The nanobody covers a patch of a Cystobacterineae serine/threonine protein kinase (possibly just one domain of it) where several strands meet their neighboring loops. The strands offer aromatic rings and small side chains, while the loops carry a mix of acidic, basic and nonpolar residues. All structures and effects on binding described here come from a prediction model, and none from a laboratory measurement.

Target sequence: MFVGESAWVVLDANQTSTSPVTLYEGNIESILEEDLGLLEAPARLYGRVWTSGPQAIIRYYSAQPMNGGDQVPICAVARLGLGQLRKRPESKPGTAIVDSPHAGVYIVNEFR

Starting nanobody (VHH): EVQLVESGGGLVQAGGSLRLSCVASGIGASLNSMAWYRQPPGNERDWVATISSRSTYYADSVKGRFTVSRDNAKNTLYLQMNSLEPEDTATYYCWDLKNDIWGQGTLVTVSS

Predicted starting complex, target first:
Amino acid sequence: MFVGESAWVVLDANQTSTSPVTLYEGNIESILEEDLGLLEAPARLYGRVWTSGPQAIIRYYSAQPMNGGDQVPICAVARLGLGQLRKRPESKPGTAIVDSPHAGVYIVNEFR
Amino acid sequence: EVQLVESGGGLVQAGGSLRLSCVASGIGASLNSMAWYRQPPGNERDWVATISSRSTYYADSVKGRFTVSRDNAKNTLYLQMNSLEPEDTATYYCWDLKNDIWGQGTLVTVSS
């Protein structure tokens, strides 16, 4: 995987058809909508959501390849064109209500 | 290097239709991972629709009324807007996921 590689994802495998979507603090499984380097869609990305700030932060640490092999380590973040994922003001503590059920996932060197 | 230019906005009566264009130019321009956003007067920029290599997705407020399409020969992304309502009044922007760039926007005003 190369830094700068990107793809669309469905943010939450359990909420694929709704807008807005509610993200919960903790683990998340996202689904690739496009290939991300050698990871073929619809591979799953495993990550974590942080909701305490004004935007949701999602960091991905592994993926399940479509070939049924072992999970592969990745270092990736979710973004939309306005930067990180903006929370709606009605989000309750421990949650982030975001407008789009999709985001870009971007390969990075390290988390910030 | 990659540039996006929106056009086709204007004044239209409620119930009317408009087609917006987003022309992509420059080396590396691609229409495979694009989105439409809109910014109502005095409000933040909101997601409208996404087009990926596999699928299209729409915000609930526009589903069934708006359609995204592309013409690769003209490097142009379209947003067909039907059954327009005053609430659709906004500046409309296209966004390129891969290059993380925005167009300058085109204003749509829907009168009652």

Residues are numbered sequentially along each chain, without an antibody numbering scheme. Each step changes the nanobody and is compared with the baseline, the best design up to that point.

Problem: What happens with S33->H in CDR1 and R54->K in CDR2?

Solution: Predicted binding is weaker. H33 keeps serine's hydrogen bond to target E34 and also rests against that residue. R54 lies against target A41 and hydrogen-bonds to its backbone, whereas the shorter lysine only grazes the area. Binder K98 also loses its salt bridge to target E34. Either change could be responsible, and neither is kept.

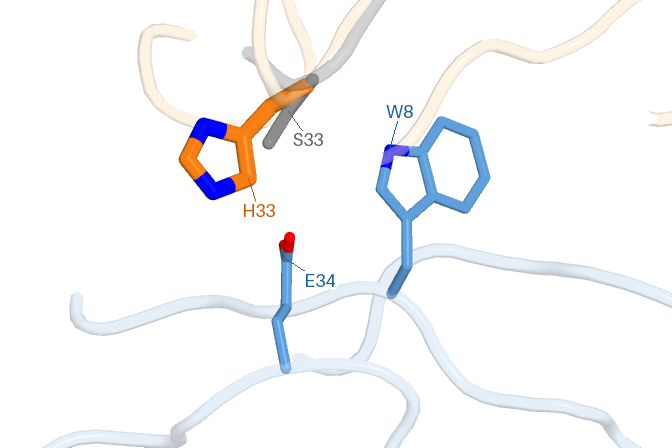
S33->H near target W8 and E34, with the old side chain gray, the new one orange and target residues blue. Throughout, dashed lines are the polar contacts of just the one model drawn; the discussion ignores those that don't recur across predictions.

Problem: How does K98->V in CDR3 fare?

Solution: It scores below the baseline and is dropped. K98 hydrogen-bonds to the backbone of target S6 and forms a salt bridge with target E34. A valine side chain can do neither, and the model cannot place this variant reliably, which suggests that these links matter in the starting design.

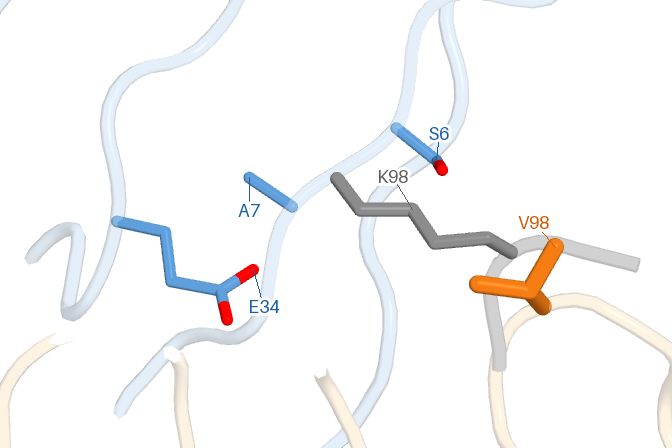
K98->V beside target S6, A7 and E34.

Problem: What comes of S33->P in CDR1 with R54->Y in CDR2?

Solution: The pair is predicted to be damaging and is discarded. Proline lacks a hydroxyl for target E34 and constrains the backbone, while tyrosine replaces the flexible arginine that reaches target A41. The modelled arrangement is uncertain, and the two effects cannot be separated.

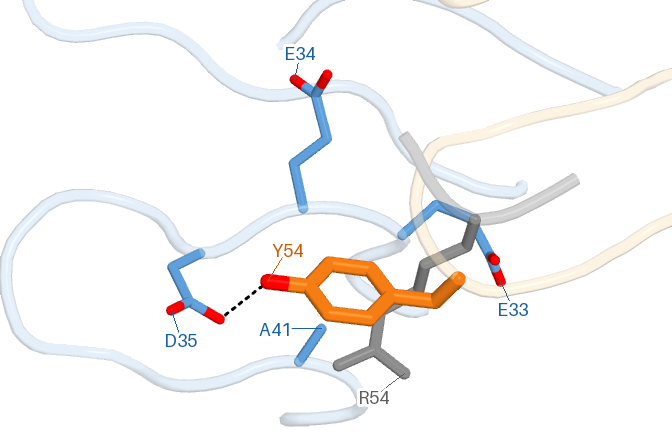
R54->Y near target E33, E34, D35 and A41.

Problem: What is the effect of I51->F in CDR2 and D100->A in CDR3?

Solution: Together they are predicted to be tolerated, with no clear gain, so the baseline stands. Either side chain at position 51 only skims target W8. Alanine gives up the salt bridge from D100 to target R79 and just brushes target L82, and contacts with target S19, L80 and G104 disappear elsewhere. That salt bridge therefore seems dispensable here.

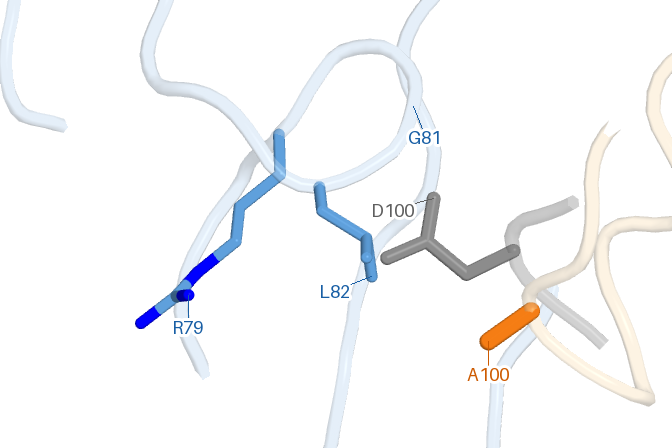
D100->A beside target R79, G81 and L82.

Problem: What does W95->E in CDR3 do?

Solution: It is expected to hurt and is not kept. The tryptophan ring sits against target W8, L80 and G81, while glutamate retains only a faint contact with G81. Binder Y37 picks up packing and a hydrogen bond to that glycine's backbone, but this apparently cannot make up for replacing a ring with a charge on a largely nonpolar surface.

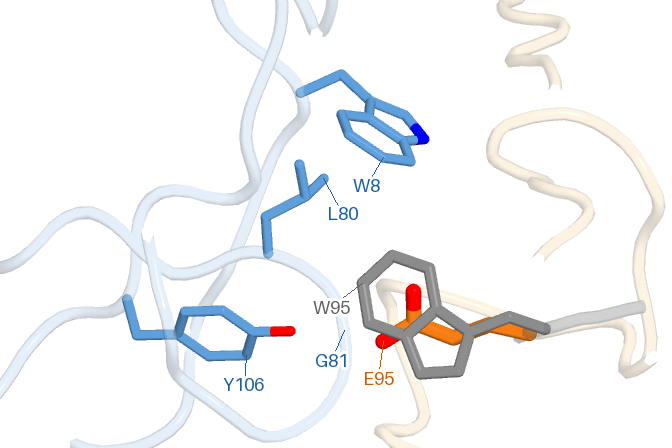
W95->E among target W8, L80, G81 and Y106.

Problem: How do S33->E and M34->F, both in CDR1, turn out?

Solution: The variant scores far below the baseline and is dropped. Binder M34 has only marginal contact with target W8, while S33 hydrogen-bonds to target E34. A glutamate there could repel E34, and phenylalanine could disturb the loop, but no trustworthy complex emerges to support either idea.

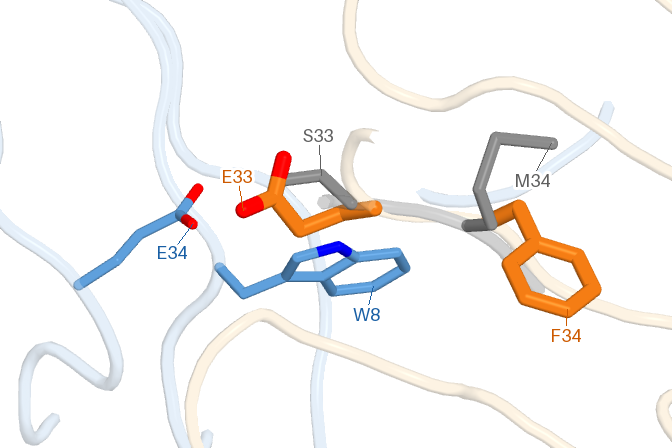
S33->E and M34->F near target W8 and E34.

Problem: What follows from S52->N in CDR2?

Solution: Predicted binding is weaker, so serine stays. S52 lies only loosely near target W8, E33 and E34, whereas asparagine presses against W8 and hydrogen-bonds to E33. These look like gains, and the contacts do not explain the result.

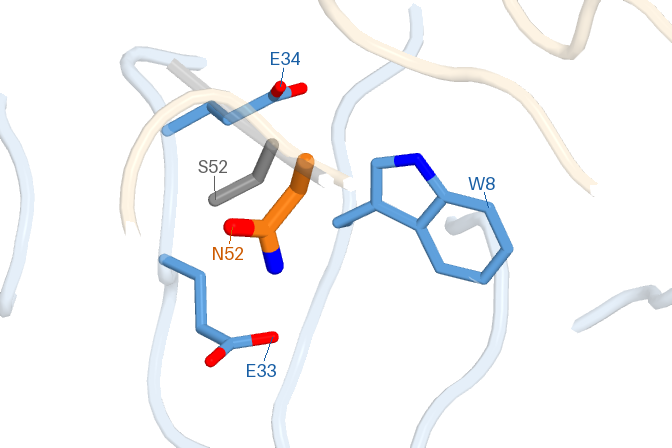
S52->N beside target W8, E33 and E34.

Problem: What happens with L97->D in CDR3?

Solution: The change is predicted to be very damaging and is rejected. Leucine nestles among target A7, W8, G104 and Y106, and its backbone hydrogen-bonds to Y106. The aspartate variant has no dependable placement. Burying a carboxylate in this nonpolar hollow would probably cost hydration with little in return.

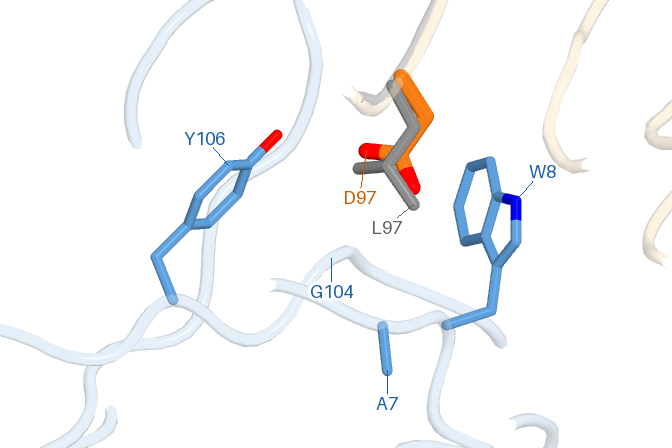
L97->D, overlaid on the baseline's pose, with target A7, W8, G104 and Y106.

Problem: How does W95->Y in CDR3 fare?

Solution: It scores far above the baseline and replaces it. Tyrosine keeps the ring contacts with target W8, L80 and G81 and adds a hydrogen bond to the backbone of G81, plausibly through its hydroxyl. Elsewhere, binder W47 and T50 settle against target H102, and W47 also reaches target S19. Binder R45 and D46 lose their links to target R86, but D46 escapes the like charge of target D99. The predicted gain may reflect both the new bond and this wider adjustment.

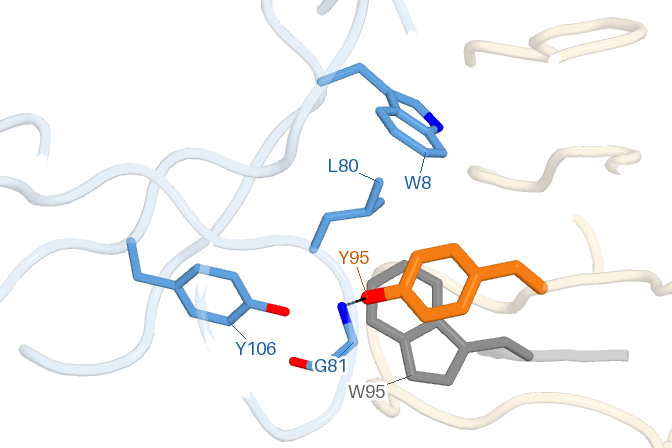
W95->Y among target W8, L80, G81 and Y106.

Problem: What does Y58->F in CDR2 do?

Solution: It is predicted to be tolerated, scoring about level with the baseline, and is not adopted. Y58 only grazes target S17, and phenylalanine makes no consistent contact. Binder S52 also loses a hydrogen bond to the backbone of target E33. The hydroxyl at this peripheral position seems to contribute little.

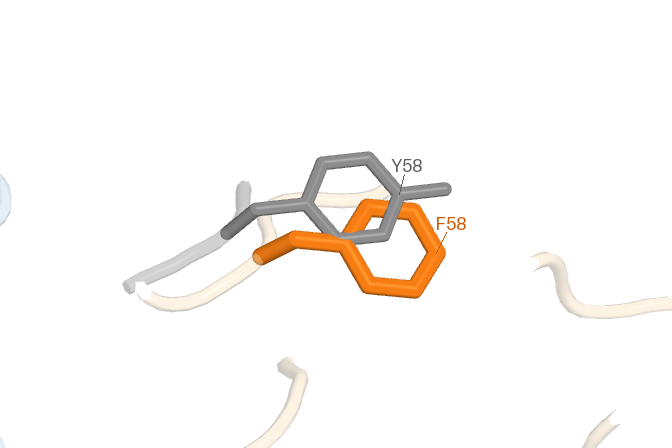
Y58->F, with no target residue near enough to draw.

Problem: What comes of R54->I in CDR2 with L97->D in CDR3?

Solution: Predicted binding is much weaker, and both are dropped. In this baseline, R54 forms a salt bridge with target D35 and lies against target A41, while L97 occupies its hollow beside target W8. The variant cannot be positioned with confidence. L97->D is predicted to do great harm alone, so this step says little about isoleucine.

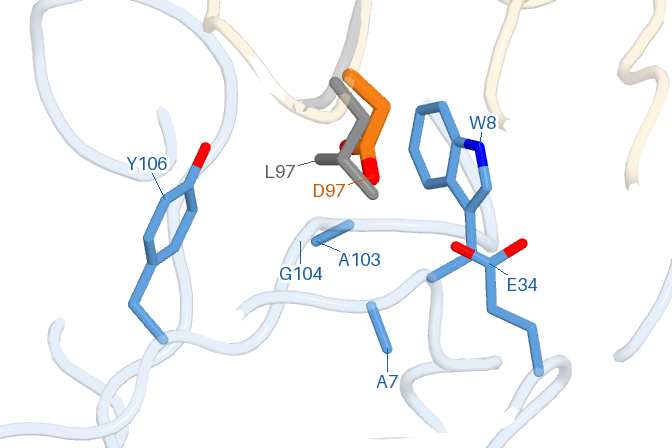
L97->D, overlaid on the baseline's pose, with target A7, W8, G104 and Y106 among its neighbors.

Problem: What is the effect of T50->P in CDR2 and Y95->S in CDR3?

Solution: The pair is expected to hurt badly and is discarded. T50 contacts target W8 and H102 and hydrogen-bonds to the latter, which proline's side chain cannot do. Serine has a hydroxyl but lacks the ring and reach that Y95 brings to target W8, L80 and G81. The model finds no convincing arrangement, and either loss might account for that.

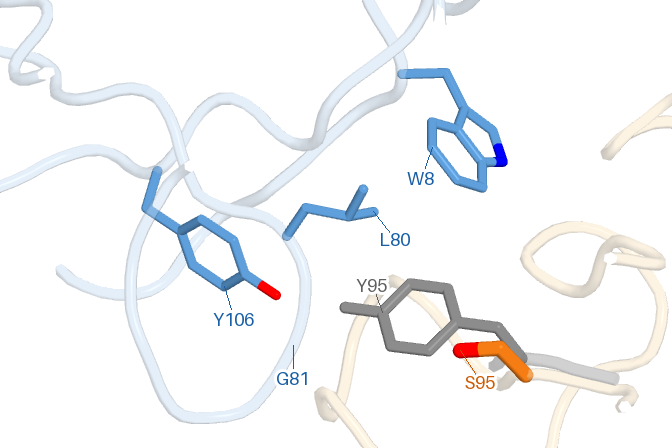
Y95->S, overlaid on the baseline's pose, with target W8, L80, G81 and Y106.

Problem: How does K98->V in CDR3 fare in the baseline carrying Y95?

Solution: It is predicted to be advantageous and is carried forward. Lysine's bonds to target S6 and E34 go, and valine only brushes target S6 and Y106. Binder S52 also loses its bond to the backbone of target E33. However, binder L97 now reaches S6, and binder D100 gains hydrogen bonds to the backbone of target L82 and G83. The same change scores below the baseline when position 95 is tryptophan, so tyrosine may anchor CDR3 well enough for it to release the lysine links and resettle.

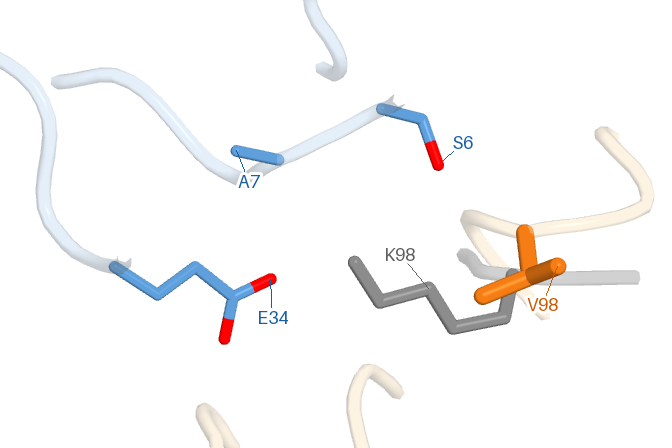
K98->V beside target S6, A7 and E34.

Problem: What happens with S33->I in CDR1?

Solution: It scores far below the baseline, and serine stays. Isoleucine cannot supply the side-chain hydrogen bond to target E34 and would put nonpolar bulk beside that charge. This is a plausible cause, though the modelled complex is too uncertain to confirm it.

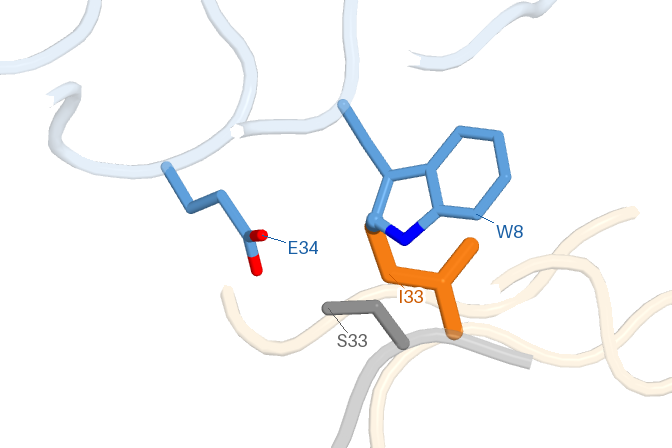
S33->I near target W8 and E34.

Problem: What does D100->Y in CDR3 do?

Solution: It is predicted to be highly damaging and is not kept. D100 now sits against target G81 and hydrogen-bonds to the backbone of target G81, L82 and G83. The tyrosine variant has no reliable placement. Since alanine is tolerated in an earlier pair, before this network forms, the cause may be the ring's bulk, the loss of the newer bonds, or both.

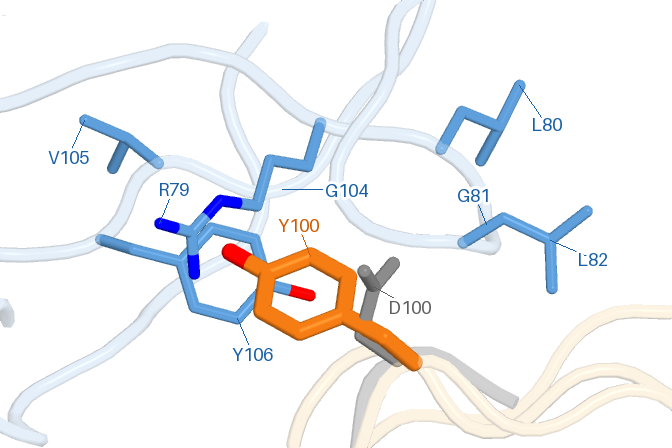
D100->Y, overlaid on the baseline's pose, near target R79, L80, G81, L82 and Y106.

Problem: What follows from R54->F in CDR2?

Solution: Predicted binding is much weaker, so arginine remains. R54 lies against target A41, while phenylalanine rests on target E34 instead. Binder L97 loses contact with target S6 and binder W102 with target L80, although binder E44 moves clear of the like charge of target E90. An uncharged ring probably suits this acidic edge less well than arginine does.

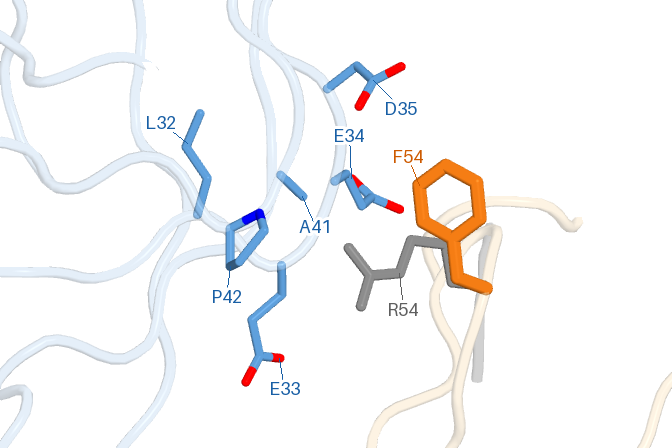
R54->F near target E33, E34, D35 and A41.

Problem: How does S33->G in CDR1 turn out?

Solution: It is expected to hurt considerably and is dropped. The hydrogen bond to target E34 vanishes, glycine hardly meets target W8, and the nanobody shifts on the surface. Binder S52 gains contact with W8, but binder A35, Y37 and E44 lose theirs with target W8, L80 and R88, respectively. Binder D46 also approaches the like charge of target D99. Small size alone seems insufficient here.

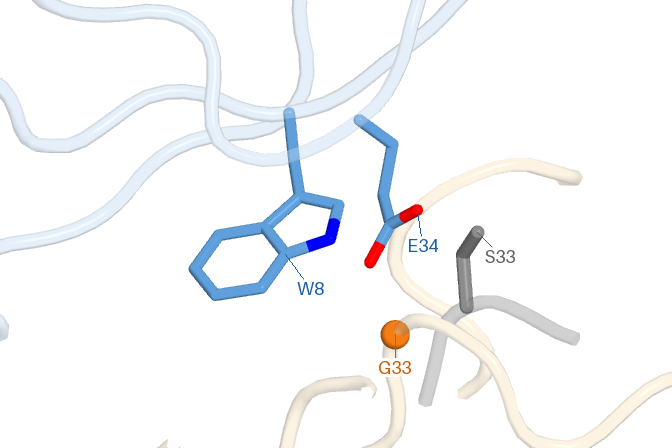
S33->G near target W8 and E34.

Problem: What comes of L31->V in CDR1 with S55->G in CDR2?

Solution: The pair is predicted to be advantageous and becomes the baseline. Neither original residue holds a lasting contact with the target. V31 makes none either, and G55 only skims target E33. The gains lie next door, where binder S52 now hydrogen-bonds to and rests against E33, and binder S53 meets target E34. Glycine may let CDR2 bend closer, but neither change is tested alone.

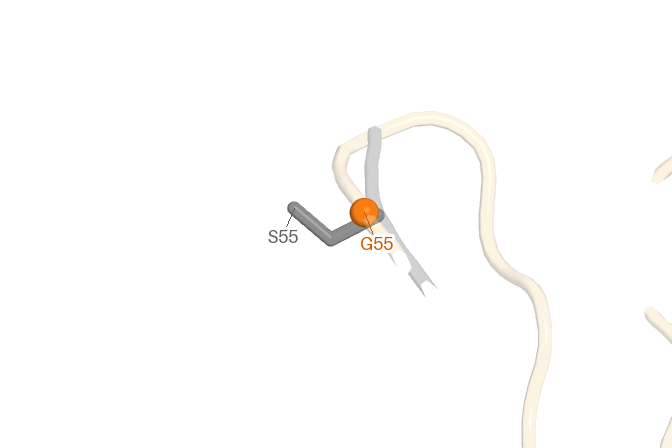
S55->G, with no target residue close enough to show.

Problem: What is the effect of Y95->W in CDR3?

Solution: It scores far below the baseline, and tyrosine stays. Tryptophan still covers target W8, L80 and G81 but lacks tyrosine's hydrogen bonds to target Y106 and the backbone of G81. Binder W102 gains contact with target L82, while binder E44 draws away from target R88, P89 and E90. This mirrors W95->Y and suggests that the site rewards a ring with a well-placed hydroxyl.

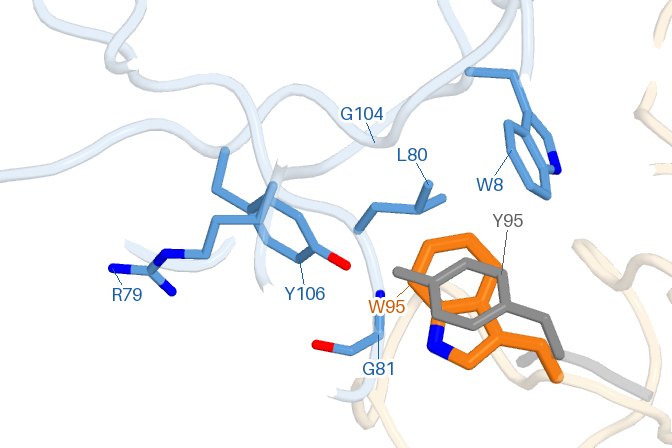
Y95->W among target W8, L80, G81 and Y106.

The best design overall carries L31->V, S55->G, W95->Y and K98->V. Its predicted binding is much stronger than that of the starting nanobody, and its interface is modelled with confidence.

Final nanobody: EVQLVESGGGLVQAGGSLRLSCVASGIGASVNSMAWYRQPPGNERDWVATISSRGTYYADSVKGRFTVSRDNAKNTLYLQMNSLEPEDTATYYCYDLVNDIWGQGTLVTVSS

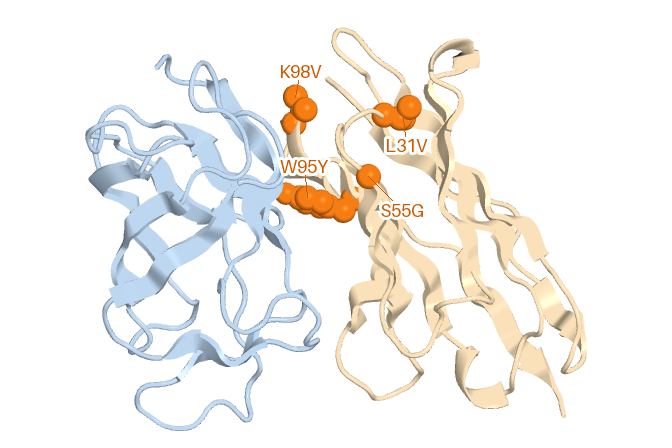
The whole final complex, with the target pale blue, the binder pale orange and the side chains that differ from the start as orange spheres.

The predictions favor a binder that covers the surface around target W8 with nonpolar side chains and adds hydrogen bonds at its margins. In CDR3, they favor tyrosine at 95, spanning target W8, L80 and G81, and leucine at 97, filling the hollow by target A7, G104 and Y106. With Y95 present, they prefer valine to lysine at 98, and aspartate at 100 then engages the target backbone from G81 to G83.

Along the acidic edge at target E33 and E34, they favor serine at binder 33 and 52 and arginine at 54, with V31 and G55 supported only as a pair. Binder T50 and Y57 meet target H102, and binder framework residues Y37, E44 to W47 and W102 extend the modelled interface across the adjoining loops, though their individual worth is untested.

The predictions argue against acidic residues at binder 95 or 97, tyrosine at 100, phenylalanine at 54, asparagine at 52, and isoleucine or glycine at 33. They also caution against judging a change by its own contacts, since its effect can reverse when a nearby residue changes.